Biochemist: The target is Multifunctional fusion protein, possibly a single domain of it: MRQYETVILFDERLGQDDIDAIVAGLRGAIEEQGGQDVSWQPWGKRRLAYEIQKKKYAHYGFLRYQAPADVPAEVERRLRISNDVLRFQTYLGTSENVEPNELHFRNPERLVAYITDRGKIRPRRTTRFNASEQRHLSQQIKRARILGLLPFTTVGA

The starting minibinder is: SSEEELEEELNRLLNILNQYFWQLLFRGASEEELLRAMRIGERLIESASSGSPRLKKKFTKEFREMAEYILKFFRAAQEVRRERRRRRRGRRR

Folding the sequences together gives this model.
Amino acid sequence: MRQYETVILFDERLGQDDIDAIVAGLRGAIEEQGGQDVSWQPWGKRRLAYEIQKKKYAHYGFLRYQAPADVPAEVERRLRISNDVLRFQTYLGTSENVEPNELHFRNPERLVAYITDRGKIRPRRTTRFNASEQRHLSQQIKRARILGLLPFTTVGA
Amino acid sequence: SSEEELEEELNRLLNILNQYFWQLLFRGASEEELLRAMRIGERLIESASSGSPRLKKKFTKEFREMAEYILKFFRAAQEVRRERRRRRRGRRR
């Protein structure tokens, strides 16, 4: 039994009722497979830093649950076949208590100060972080990029 | 159709401008430099879309939304950099 958080990016065309219906289905699947403490926290409609499936916006949200290790695979299977889901990622833990000043993918505006014009993460000499802090910064920047919150350095075509 | 081709060209231009403004942010350009680039970018969108009133309206709006979004990140990055300079000057307990 472990804590999981699946970040979901829905097509901007969906209304709240559409999103609620999809989330209700995911909750049922999680609970049926031994999961518990399922919650959904919408994060709102946000502009993407780059296009995903030719969309410029997505509805972001966090599906949080405690479950056996095989449950996230079923959640992701259902999301993968949905035409209304642009992207999703599952992580261990939760971002529920992340504060606005933390270096975390929920605060991508704070992360950009640590990226150079060549897309490199500023080295420890510049950040003055210890190894653990630097690893955390790197992880959060990489997550923010995958989630469409920060751009990749590659020129778009 | 020629309007579909124009729309594809405008999307490519918008993506190029998006990447350019992010690069300005990452290299620490001044706000004045970013805003000047954004004014030039807006004129490029308007000129490229002049053959279709529909696309001009659509892409002018999309450009402004993109620019406002990136400007928000730019200003937040400046705040983080100011905070780091203050910490280096001994604002600690």
């Amino acid at each position: 039994m472990r804590q999981y958080e699946t970040v979901i990016l829905f097509d901007e065309r969906l209304g709240q009722d559409d999103i609620d219906a999809i989330v209700a289905g995911l909750r049922g699947a999680i609970e049926e497979q031994g999961g518990q403490d399922v919650s959904w926290q919408p994060w709102g409609k946000r502009r993407l830093a780059y296009e995903i499936q030719k969309k410029k916006y997505a509805h972001y949200g966090f599906l949080r649950y405690q479950a056996p290790a095989d449950v996230p695979a079923e959640v992701e299977r259902r999301l993968r076949i949905s035409n209304d889901v642009l992207r999703f990622q599952t992580y261990l833990g939760t971002s529920e208590n992340v504060e606005p000043n933390e270096l975390h993918f929920r605060n991508p505006e704070r992360l950009v100060a640590y990226i150079t014009d060549r897309g490199k993460i500023r080295p420890r000499r510049t950040t003055r972080f210890n190894a653990s802090e630097q690893r955390h910064l790197s992880q959060q920047i990489k997550r923010a990029r995958i989630l469409g919150l920060l751009p990749f350095t590659t020129v778009g075509a | 159709s020629s309007e579909e081709e124009l729309e594809e060209e405008l999307n490519r231009l918008l993506n190029i401008l998006n990447q350019y403004f992010w690069q300005l942010l990452f290299r620490g350009a001044s706000e004045e430099e970013l805003l000047r680039a954004m004014r030039i970018g807006e004129r490029l969108i308007e000129s490229a879309s002049s053959g279709s009133p529909r696309l001009k309206k659509k892409f002018t709006k999309e450009f402004r939304e993109m620019a406002e979004y990136i400007l928000k990140f730019f200003r937040a990055a400046q705040e983080v950099r100011r905070e780091r300079r203050r910490r280096r000057r001994g604002r600690r307990r």

Structural biologist: Every structure and binding outcome here comes from computation, not from experiment.

Biochemist: The first trial makes L25E, R27K and K72A. In the binder, L25 and R27 on helix 1 rest against target V112 and D117, and K72 on helix 3 forms a salt bridge with target E109. Should I worry about binding?

Structural biologist: Yes, it is predicted to worsen greatly, and no reliable placement emerges. Putting a charge beside hydrophobic V112 and removing a salt bridge are both plausible causes. The starting design remains the current lead.

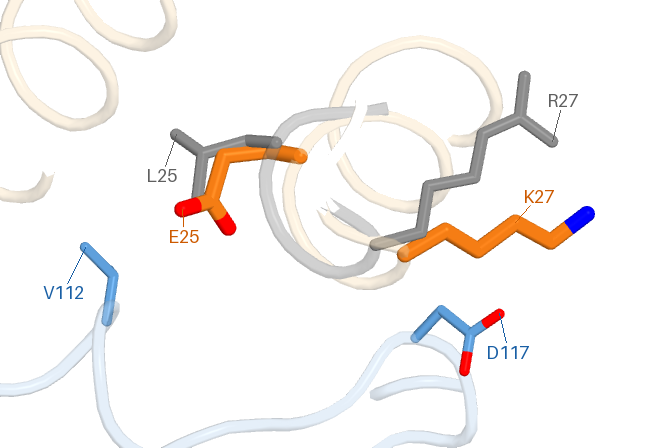
L25E and R27K overlaid on the earlier design's pose near target V112 and D117, with old side chains gray, new ones orange and target residues blue. Only one of the repeated predictions is pictured each time, with dashes for its possible hydrogen bonds; the discussion ignores those that don't recur across predictions.

Biochemist: Take L14H, L25I and E83V. L14 leans on target K56, L25 meets target V112, and E83 pairs with target R110. Does affinity rise or fall?

Structural biologist: Neither; predicted affinity is about unchanged, so the current lead stays. H14 keeps K56 and adds a hydrogen bond to target R47, while I25 only grazes V112 and V83 loses its partner. Gains and losses may cancel.

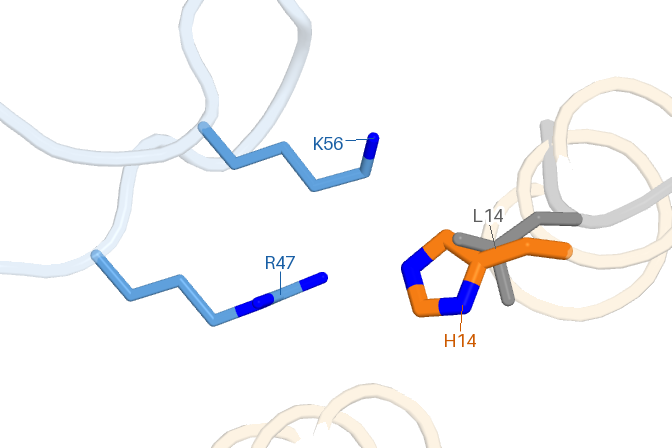
L14H beside target R47 and K56.

Biochemist: Consider F73H, R84M and R88N. F73 nestles against target P108, E109, V112 and L150. Both arginines hydrogen-bond to target T126's backbone, and R84 also meets target Y114. Does this variant hold on as well?

Structural biologist: Yes, about as well in the model, though it isn't adopted. H73 keeps P108 and E109, M84 lies against target A113 and Y114, and N88 makes only glancing contact. The hydrogen bonds to T126 seem dispensable here.

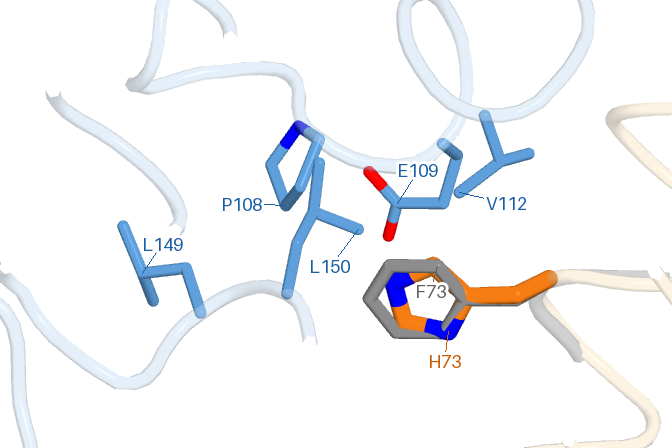
F73H among target P108, E109, V112, L149 and L150.

Biochemist: Can L14D, F26L and Y69T out-bind the current lead? L14 touches target K56, F26 spans target V112, I115, T116, D117 and P151, and Y69 lies along target R47, hydrogen-bonding to its backbone.

Structural biologist: Yes, they are predicted to, and this becomes the current lead. D14 forms salt bridges with R47 and K56, while L26 keeps only I115 and T69 hardly reaches R47. An acid between those basic side chains may outweigh the lost aromatic packing, but no edit is tested alone.

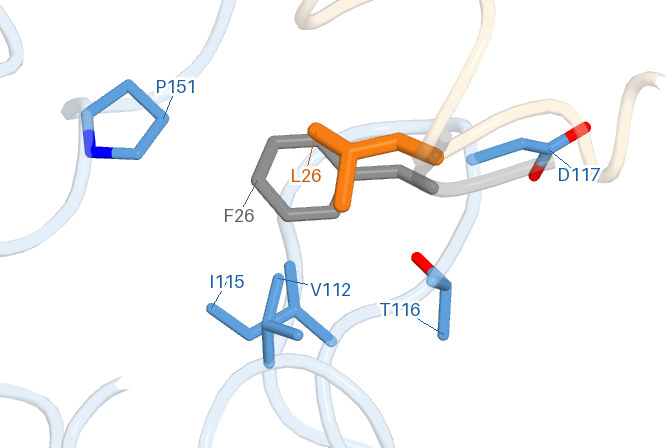
F26L near target V112, I115, T116, D117 and P151.

Biochemist: Now R27A, M66S and F73H. R27 skims target D117, M66 rests against target R47, and F73 fills its patch around target P108. Are these expected to enhance or reduce affinity?

Structural biologist: They are expected to reduce it. A27 still skims D117, S66 nearly loses R47, and H73 gives up target V112 and L150. Since F73H also appears in a tie, I suspect the shortening at 66, which withdraws packing from the arginine.

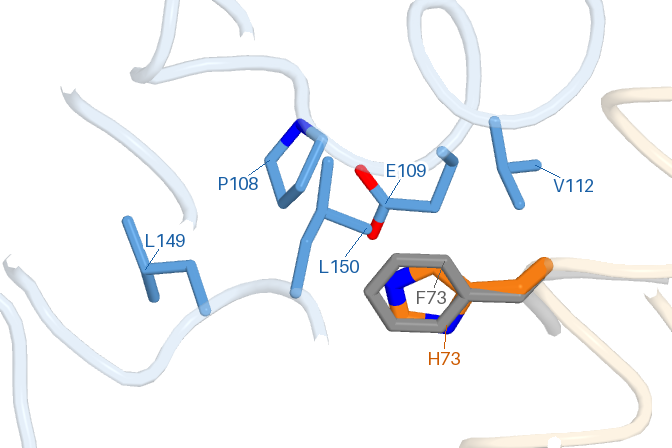
F73H with target P108, E109, V112, L149 and L150.

Biochemist: D14G, F73W and A77N alter the salt bridges to target R47 and K56, the ring beside target P108, and an alanine touching target A113. Might that wreck binding?

Structural biologist: Yes, predicted binding is far worse. W73 keeps the phenylalanine's partners and N77 hydrogen-bonds to A113's backbone, but G14 holds nothing, and binder K72 lets go of target E109. The lost charge pairs probably matter.

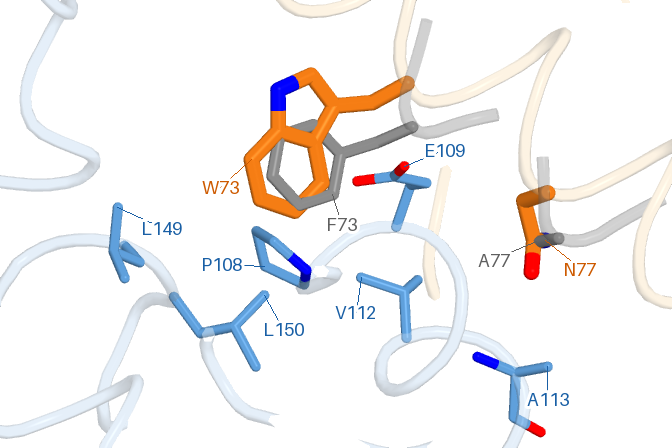
F73W and A77N near target P108, E109, V112, A113 and L150.

Biochemist: With F73M, A77W and R84H, is affinity gained or lost? F73 reaches from target P108 to L150, A77 touches target A113, and R84 now hydrogen-bonds to the backbone of target T126 and T127.

Structural biologist: Lost, by prediction. M73 misses L150, W77 meets target V112 and A113, and H84 drops those hydrogen bonds. Binder V80 also leaves target Y114, so tryptophan may be too bulky for a spot where the helices sit close.

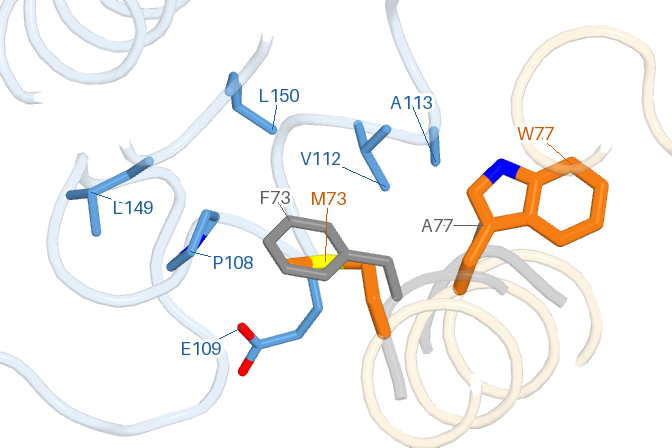
F73M and A77W near target P108, E109, V112, A113 and L150.

Biochemist: What about D14E, V80L and E83R? D14 pairs with target R47 and K56, V80 sits against target R110, A113 and Y114, and E83 pairs with R110. Is the grip as good?

Structural biologist: Yes, about equal in the model, so the current lead stands. E14 preserves both salt bridges, suggesting charge matters more than length there. L80 loses Y114 and R83 finds no lasting partner, apparently at little net cost.

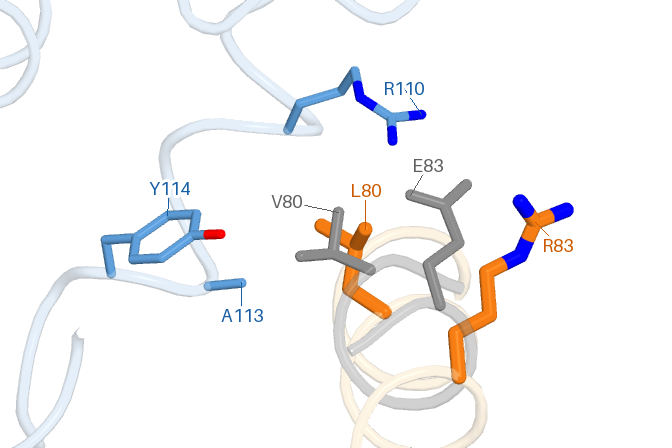
V80L and E83R beside target R110, A113 and Y114.

Biochemist: Could D14Y, W22I and F59Q beat the current lead? D14 bridges target R47 and K56, W22 lies against target A49 and P151, and F59 just brushes K56.

Structural biologist: No, they fall far short in the prediction, with no trustworthy pose to read contacts from. Losing both the acid and tryptophan's broad surface could undo helix 1's hold, and F59Q might disturb the binder's own packing.

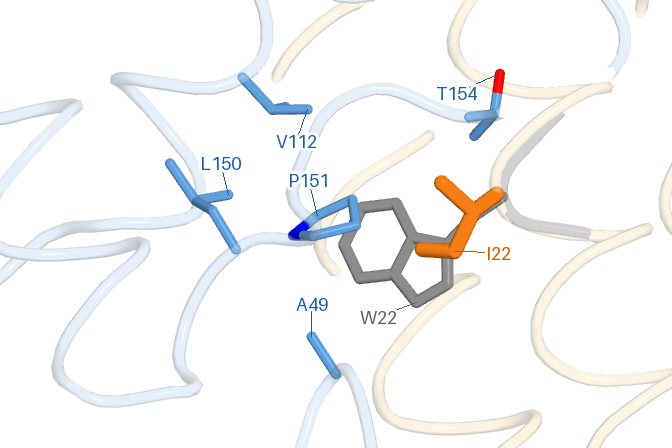
W22I overlaid on the earlier design's pose near target A49, V112, L150, P151 and T154.

Biochemist: Then L26K, F73R and R84Q. L26 meets target I115, F73 covers target V112 and L150, and R84 bonds to target T126 and T127. Should I expect stronger or weaker binding?

Structural biologist: Expect much weaker. K26 only skirts its neighbours. R73 hydrogen-bonds to target L149's backbone but leaves V112 and L150, Q84 hydrogen-bonds to target Y114, and binder K72 loses target E109. Those new bonds probably can't repay placing charges against nonpolar surface.

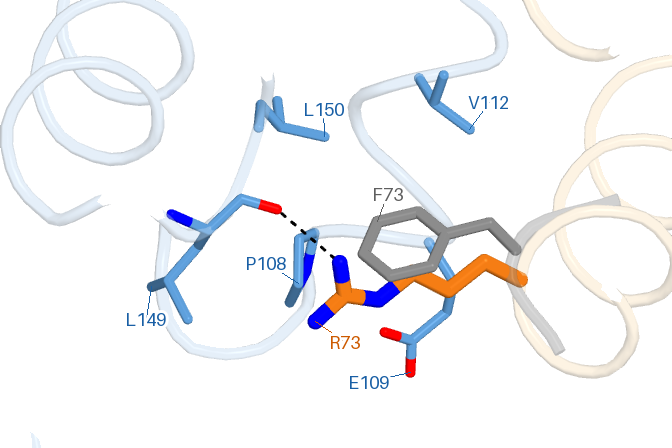
F73R among target P108, E109, V112, L149 and L150.

Biochemist: E65D, F73H and A76V all fall on helix 3. E65 hydrogen-bonds to target Y57, F73 contacts target P108, E109, V112 and L150, and A76 touches E109. Any cause for worry?

Structural biologist: No, binding is predicted to improve, and this becomes the current lead. D65 keeps its bond to Y57, H73 keeps all but L150, and V76 extends to target R110. Valine's extra packing may help. F73H has now accompanied a tie, a loss and a gain, so it looks tolerated rather than decisive.

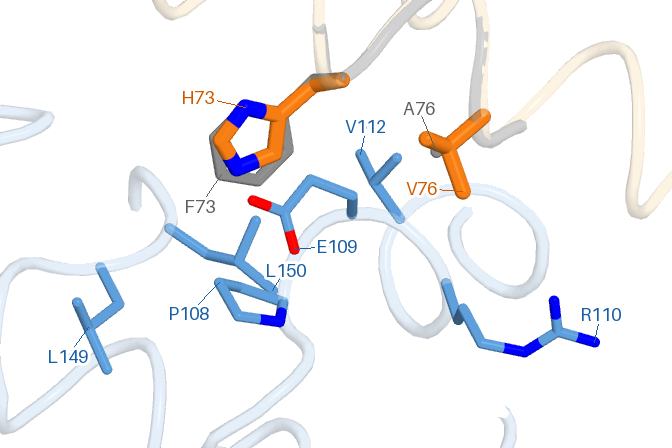
F73H and A76V near target P108, E109, R110, V112 and L150.

Biochemist: Tell me whether Q19V, H73M and E83K gain or lose affinity. Q19 has no regular partner, H73 meets target P108, E109 and V112, and E83 pairs with target R110.

Structural biologist: They lose it, in the model. V19 picks up target V155, but M73 leaves V112, K83 is unpaired, and binder K72 loses target E109. Arginine at 83 appears in a tie, so I lean toward the changes around 72 and 73 as the cause.

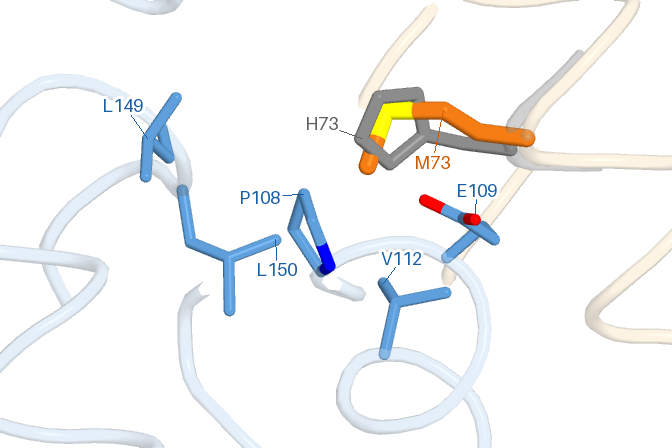
H73M beside target P108, E109, V112, L149 and L150.

Biochemist: Does a variant with E62W, M66S and R91E hold on as well? E62 pairs with target K56 and touches target Y57, M66 leans on target R47, and R91 is in a loop without a stable contact.

Structural biologist: No, it is predicted to hold less well. W62 lies against K56 and Y57 but cannot form the salt bridge, S66 again all but loses R47, and E91 stays free. This basic patch seems to prefer an acid at 62 and a longer side chain at 66.

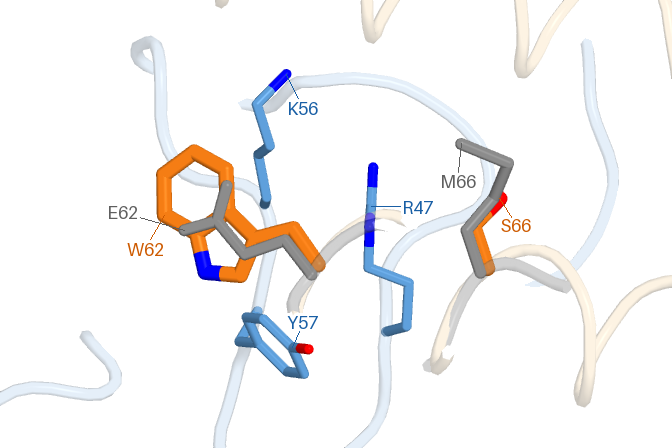
E62W and M66S beside target R47, K56 and Y57.

Biochemist: Can L25R, L26N and D65E out-bind the current lead? The leucines contact target V112 and I115, and D65 hydrogen-bonds to target Y57.

Structural biologist: No, the prediction puts them far behind. R25 still touches V112, N26 trades I115 for target D117, and binder W22 loses target A49. E65 keeps the hydrogen bond, as in earlier leads, so the likelier problem is polar groups replacing the leucines.

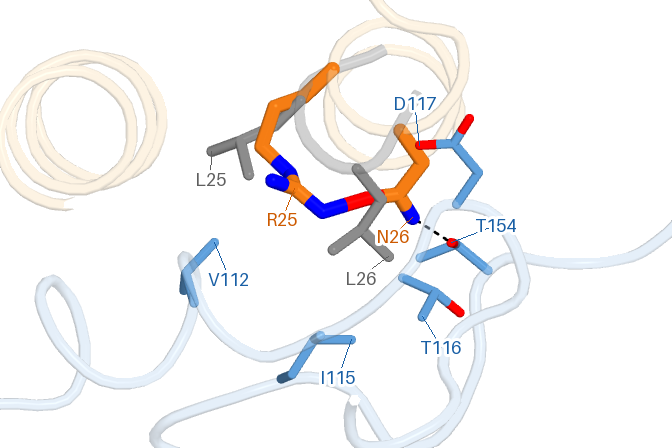
L26N and L25R near target V112, I115, T116, D117 and T154.

Biochemist: Are E42L, R81Y and R88N expected to enhance or reduce affinity? E42 on helix 2 and R88 have no persistent contacts, while R81 sits near the like charge of target R122.

Structural biologist: They are expected to do neither, so the current lead stays. Y81 removes that repulsion and meets target A113, but binder H73 loses target P108, perhaps offsetting it. L42 stays clear, and N88 only grazes target R128.

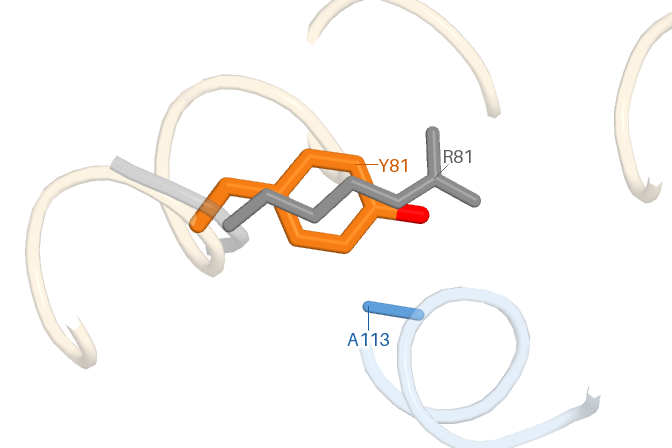
R81Y beside target A113.

Biochemist: Which design is best overall?

Structural biologist: The one carrying L14D, F26L, E65D, Y69T, F73H and A76V, predicted to bind far better than the start, with a confidently modelled interface: SSEEELEEELNRLDNILNQYFWQLLLRGASEEELLRAMRIGERLIESASSGSPRLKKKFTKEFRDMAETILKHFRVAQEVRRERRRRRRGRRR

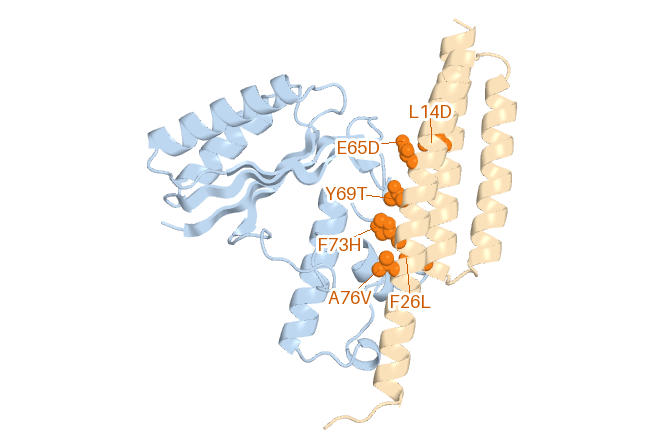
The final complex, with the target pale blue, the binder pale orange and side chains that differ from the start as orange spheres.

Biochemist: So what does this target want from a binder?

Structural biologist: Around target R47, K56 and Y57, the predictions favor acids at binder positions 14, 62 and 65, with methionine at 66. Helix 1 does best with nonpolar side chains: W22 against target A49, L150 and P151, and leucines at 25 and 26 against target V112 and I115.

On helix 3, they favor K72 paired with target E109, histidine or phenylalanine at 73, and compact V76, A77 and V80 along the target's helical stretch from E109 to Y114. Positions 83 and 88 look more forgiving.

Avoid charged or polar residues at 25 and 26, glycine or tyrosine at 14, serine at 66, tryptophan, methionine or arginine at 73, and enlarging 77. Every trial combines edits, so each of these preferences is an inference.